# Designing a minibinder for a thioredoxin domain-containing protein

The target is a thioredoxin domain-containing protein from unclassified Oleiphilus.

Target sequence: MFYVRFRLISMLFLGLLLSACNEDLNPSSEDKRESVQAGSIGNQVNQVASDFSILDTEDNVLTLSDELTAYDAVVLYFTMWCPLCDSHMSSIRESIKPNYPNIHFISIDYVSGSTEQARANQISSGYRSETVVADTAHNLTEQFKGDMGVTVVINSDGLILMNEGFKHAKLTEALELASQP

Starting binder sequence: MSFEEMEQRFFDLVYKVLGDNLDDDEIEVIFPLFDKLMKEFKEGGKNSEAWFEDFMKDVKKELLKLKKS

Structure prediction before any mutation:
Amino acid sequence: MFYVRFRLISMLFLGLLLSACNEDLNPSSEDKRESVQAGSIGNQVNQVASDFSILDTEDNVLTLSDELTAYDAVVLYFTMWCPLCDSHMSSIRESIKPNYPNIHFISIDYVSGSTEQARANQISSGYRSETVVADTAHNLTEQFKGDMGVTVVINSDGLILMNEGFKHAKLTEALELASQP
Amino acid sequence: MSFEEMEQRFFDLVYKVLGDNLDDDEIEVIFPLFDKLMKEFKEGGKNSEAWFEDFMKDVKKELLKLKKS
């Protein structure tokens, strides 16, 4: 079960914070320049996401920190409007989103050159009522290593619980974690 | 070949083999195959018909496994 492994990582994360002056007990074969420290700023699971502001397709500003004050978590889904993206977004809308009313699902159009293009794609694909932001400068793409179908879950503390290609079970596991009191 | 032609032919094969009402298990298999196509085109410079035909043979094999299960 994925939550058993995730709970283990969370417990180690908490222990690492409590033991901040301790060196790594086991030598890592990884390059220490690139090692992930839990709670550090980054784009990996157990890292904290940097804040951002971006325009949605109606030219309203969406700011991550404001979203995390208003919701239990934010889900970012990177779309290029391909048939696979449509399948994922439709599954999210029909099968996942109704079970998580306190989570904000945001699609990131990382392929359009303007908010107007992103709005046109949103409407023509059938997602007029969904929240879509236009990553025209590719800042979110760079921040999260976004690509087709990449799904990021960020809890109300800014902690990244998922950053990988869409899988229904993986997303649901991350959302259950984010919804815990 | 343009990537638009590759994309069209990729999804034409998917829908021909599996139908147009794909389930989550099917999408989980198809997604990495399409992602590989994109990456080979954009990063690997793969745009020849010969390469694409070989790639699509492998795609078809994976799709037929899904149809059997």

All structures and binding effects described here are predicted by computation rather than measured in a laboratory.

## The helix 1 and helix 2 surface

The first candidate, F11L+I30S+F31I, changes one binder residue on helix 1 and two on helix 2. Their original contacts are unknown, since the starting design has no reliable placement on the target. The candidate scores below the start, which remains the reference, meaning the best design so far. It cannot be placed reliably either, so contacts do not explain the loss.

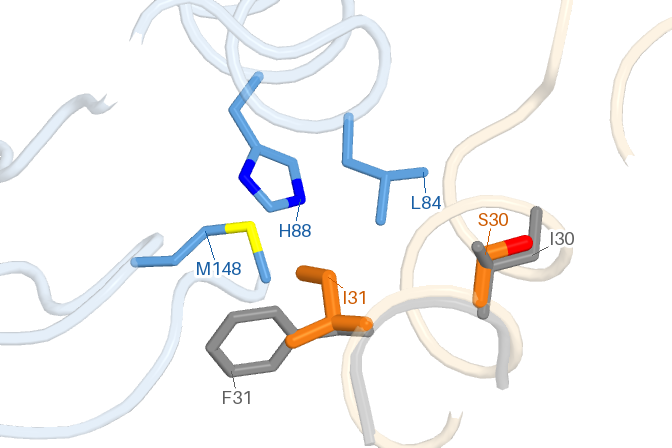
F31I and I30S near target L84, H88 and M148, with the old binder laid onto the new pose, old side chains in gray, new ones in orange and target residues in blue. Throughout, dashed lines are the polar contacts of just the one model drawn; the text counts only contacts that most of the models share.

Next, I30L alone changes one of the same helix 2 residues, again with no known contacts. It scores above the start and becomes the reference. The binder now has a defined position, with L30 against target L84. Leucine branches farther from the backbone than isoleucine and suits a helix better, so it may improve both the fit and the helix.

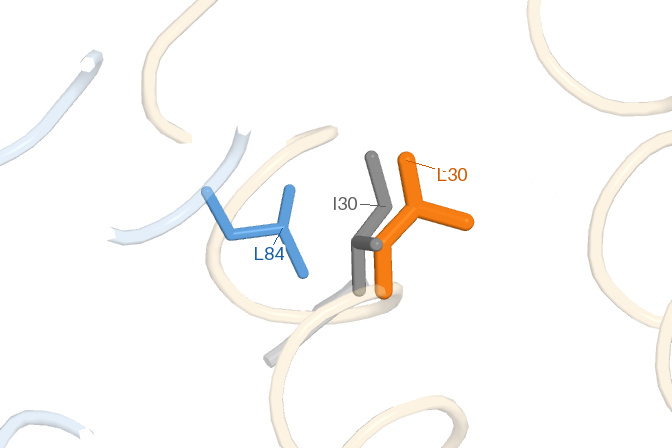
I30L beside target L84.

F11W+F34K replaces two binder rings: F11 rests on target P83 and L84, and F34 on target M80, C82, L84 and M148. The pair scores far below the reference. The binding mode becomes uncertain, plausibly because lysine brings a charge into a nonpolar patch, although the bulkier tryptophan may contribute.

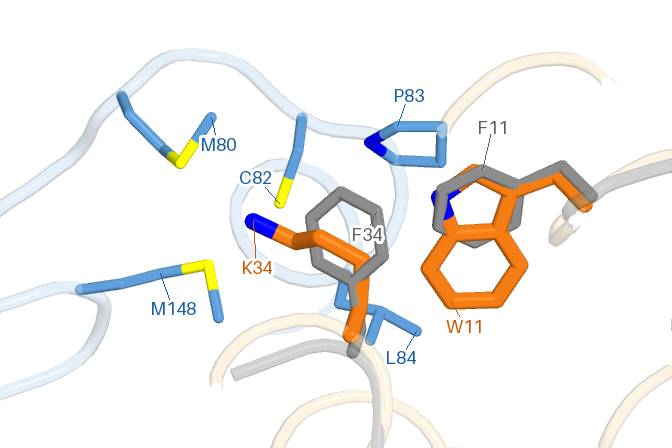
F34K and F11W laid onto the earlier design's pose, with target M80, C82, P83, L84 and M148.

F34L changes only the ring that meets target M80, C82, L84 and M148. This candidate scores below the reference and has no dependable placement. Leucine is still hydrophobic, which suggests that the patch also favors the size or flat shape of phenylalanine.

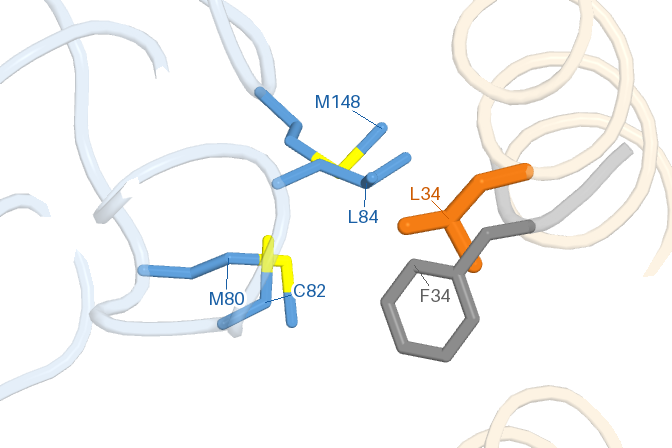
F34L among target M80, C82, L84 and M148.

## The interface rim and helix 3

In Y15F+I27T, the old binder residues are Y15, which grazes target P83, and I27, which lies against target S87. Together the edits score below the reference. No clear arrangement emerges, and the effect of removing a hydroxyl at position 15 cannot be separated from that of adding one at 27.

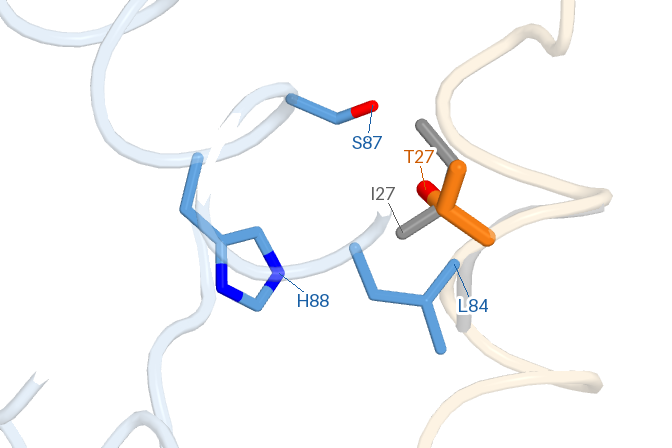
I27T laid onto the earlier design's pose, near target L84, S87 and H88.

K68N alters the end of binder helix 3, where the lysine makes no lasting contact with the target. It scores about level with the reference and is not kept. Asparagine also stays clear of the target, which probably explains why losing the charge matters so little.

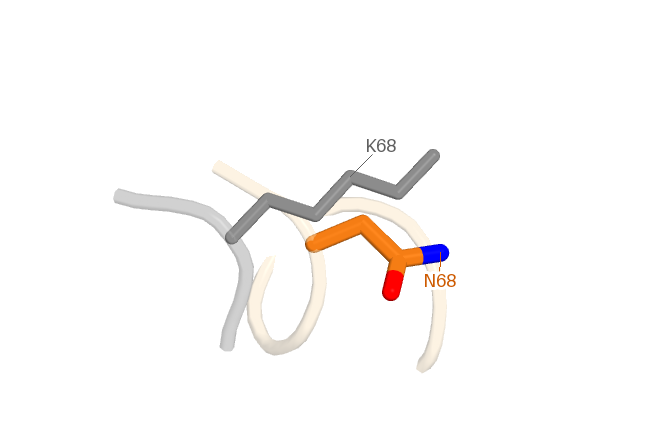
K68N, with no target residue close enough to be drawn.

E28L+D35N removes two acids from binder helix 2. E28 brushes target K167, while D35 leans on target M148 and sits near the like charge of target D147. The candidate scores far below the reference, and its position on the target is unresolved. Any relief of repulsion seems to be outweighed, perhaps by a lost attraction to K167 or an exposed leucine, but neither edit is isolated.

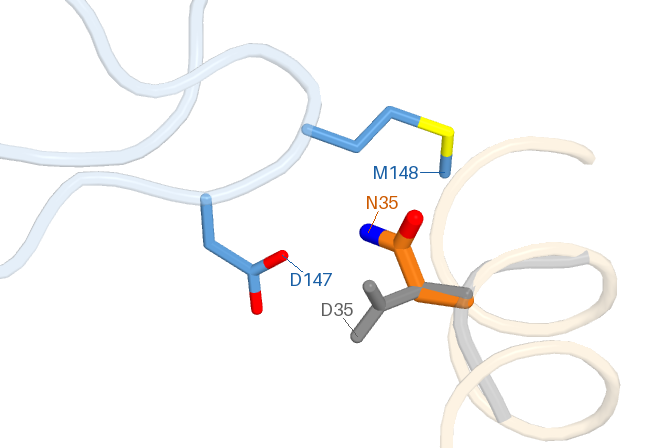
D35N laid onto the earlier design's pose, beside target D147 and M148.

K39R swaps the binder lysine that forms a salt bridge with target D147. Arginine scores below the reference and leaves the binding mode in doubt. Because the positive charge is preserved, the likely difficulty is the reach or shape of the broader guanidinium group.

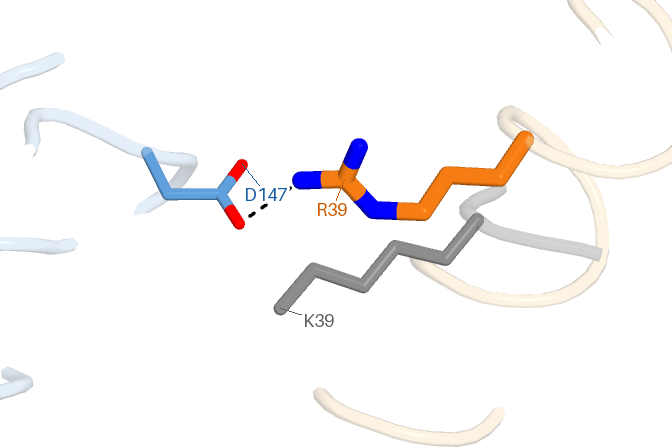
K39R beside target D147.

## The central face of helix 2

I27T+F34L+M38I runs along binder helix 2, where I27 meets target S87, F34 covers target M80, C82, L84 and M148, and M38 touches target M80. The trio scores far below the reference, with no trustworthy placement. F34L is already unfavorable alone, and the larger drop suggests that the other two edits add a cost in this combination.

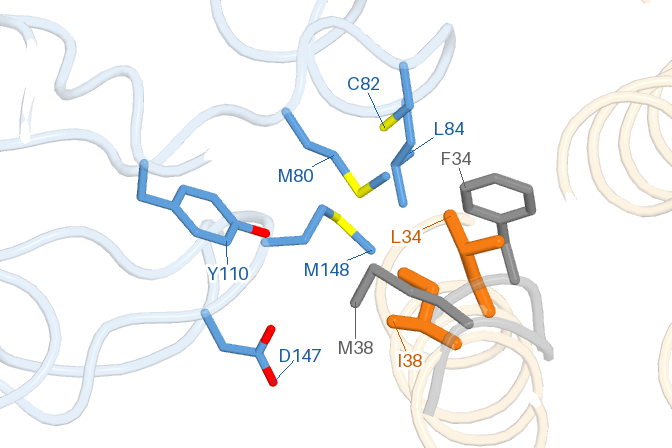
F34L and M38I with target M80, C82, L84, Y110, D147 and M148.

F31Y+D35N changes binder F31, which nestles among target L84, H88, M148 and G149, and binder D35, next to target D147 and M148. This pairing scores far below the reference. Its contacts cannot be assigned, though a tyrosine hydroxyl may be hard to accommodate in so enclosed a site. D35N has now appeared in two large losses and could also be responsible.

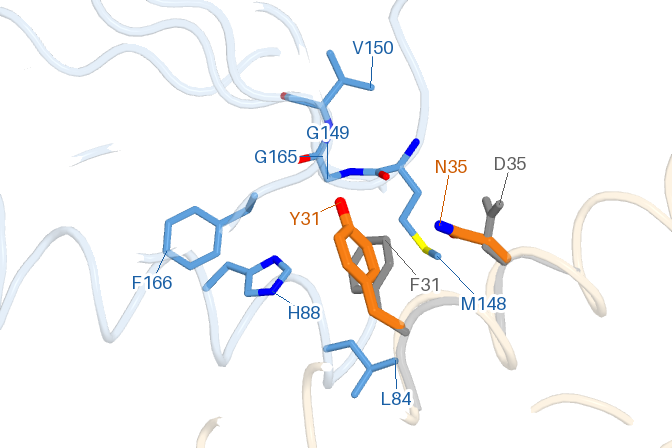
F31Y and D35N laid onto the earlier design's pose, with target residues including L84, H88, M148 and G149.

I27V+E28L+K39R edits the binder residues that touch target S87, skim target K167 and pair with target D147, respectively. The result scores far below the reference and lacks a settled position. The drop exceeds that of K39R alone, so the smaller valine, the lost acid or both probably add to it.

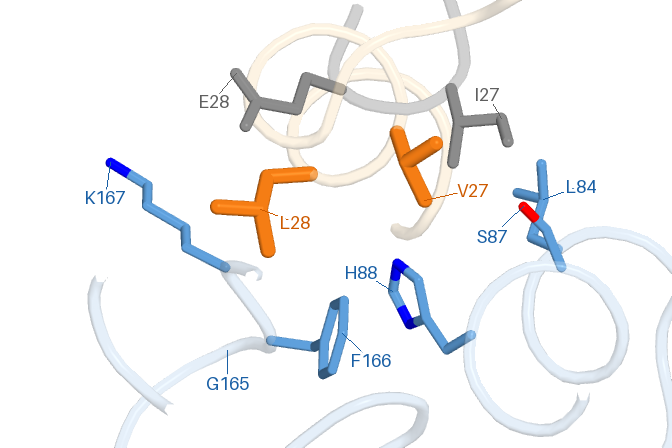
I27V and E28L with target L84, S87, H88, G165, F166 and K167.

F34I returns to the binder ring over target M80, C82, L84 and M148. Isoleucine scores far below the reference, a larger fall than with leucine. No reliable complex is predicted. Both residues give up the aromatic surface, and isoleucine's branch next to the backbone may further disturb packing or the helix.

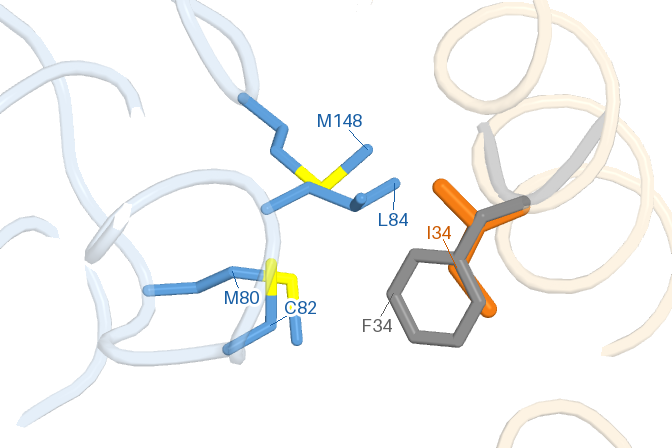
F34I laid onto the earlier design's pose, among target M80, C82, L84 and M148.

## The ends of helix 2 and its neighbors

Y15F+D24E+D54E makes one edit in each binder helix. Y15 lightly touches target P83, while D24 and D54 have no consistent target partner. The candidate scores above the reference and replaces it, so all three edits join I30L.

Binder E24 now forms a hydrogen bond to the backbone of target H168, and binder I27 gains contact with target L84. F15 still only grazes P83, and E54 makes no steady contact. Glutamate's extra reach is a plausible reason for the gain, though the three edits are not separated.

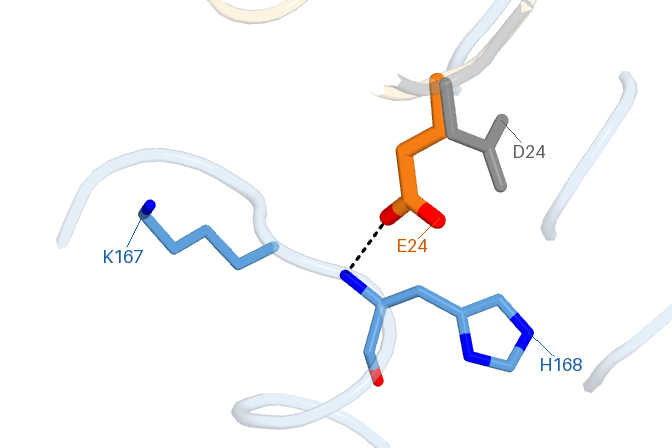
D24E near target K167 and H168.

I27T+M38I is applied to this new reference, in which binder I27 contacts target L84 and S87, and binder M38 contacts target M80 and M148. It scores far above the reference, and both edits are carried forward.

T27 stays against S87 and adds a hydrogen bond to it, I38 keeps both methionine contacts, and binder E24 now rests against target H168. Threonine's hydroxyl may suit the polar serine, while isoleucine may offer a more rigid nonpolar surface, but neither can be credited alone. The same pair was part of a large loss with F34L, so its benefit appears to depend on keeping F34, on the three edits just adopted, or on both.

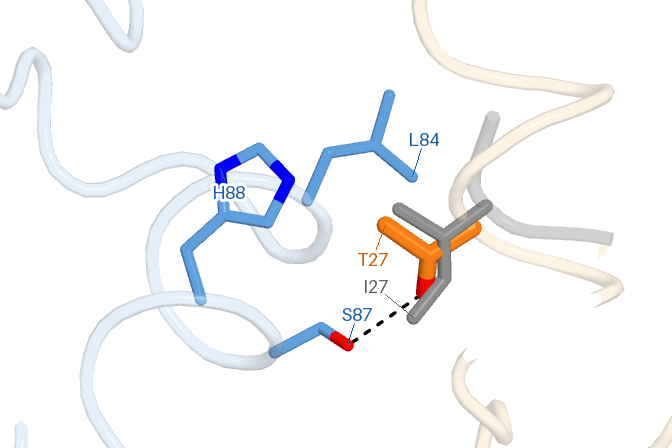
I27T with target L84, S87 and H88.

F41I changes a ring late in binder helix 2 that has no persistent target contact. The edit scores below the reference and is dropped. Isoleucine has no such contact either, so the interface offers no explanation. The phenylalanine may instead support the binder's own fold.

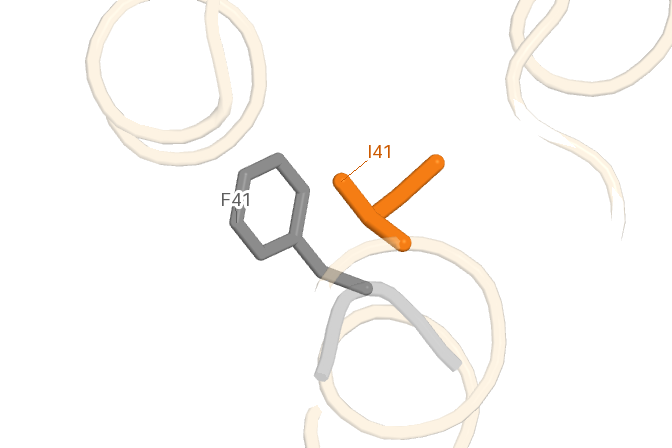
F41I, with no target residue near enough to be shown.

## The whole interface

The best design carries Y15F+D24E+I27T+I30L+M38I+D54E. It scores far above the start, and its interface is predicted with confidence.

Final binder sequence: MSFEEMEQRFFDLVFKVLGDNLDEDETEVLFPLFDKLIKEFKEGGKNSEAWFEEFMKDVKKELLKLKKS

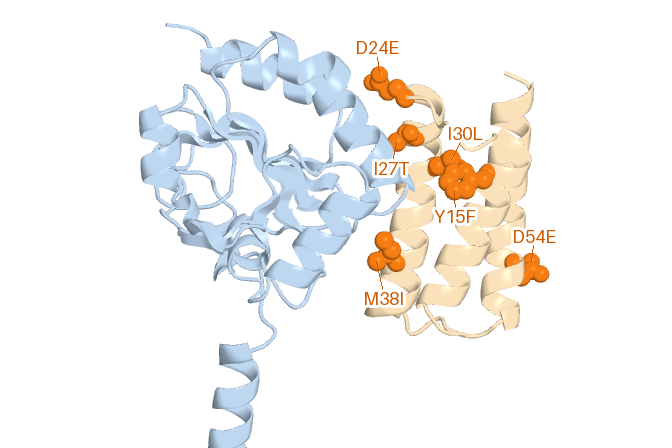
The final complex, with the target in pale blue, the binder in pale orange and side chains that differ from the start as orange spheres.

The predictions favor a hydrophobic binder face over target M80, C82, P83, L84 and M148. Binder F31 and F34 form its center, with leucine at 30 against target L84 and a nonpolar residue at 38, here isoleucine, against the two methionines. From helix 1, F11 covers target C82, P83 and L84, and F15 adds to the contact with P83.

Around that face, the favored design has polar side chains matched in size to their partners: threonine at 27 for target S87, glutamate at 24 reaching target H168, and lysine at 39 for target D147. Binder D35 remains despite its like charge near D147, since neither candidate containing D35N improves the predicted binding.

Single edits argue most clearly against leucine or isoleucine at 34, arginine at 39 and, away from the interface, isoleucine at 41. Combined edits suggest, less firmly, avoiding a charge at 34, replacements for F11 or F31, and the edits E28L and D35N.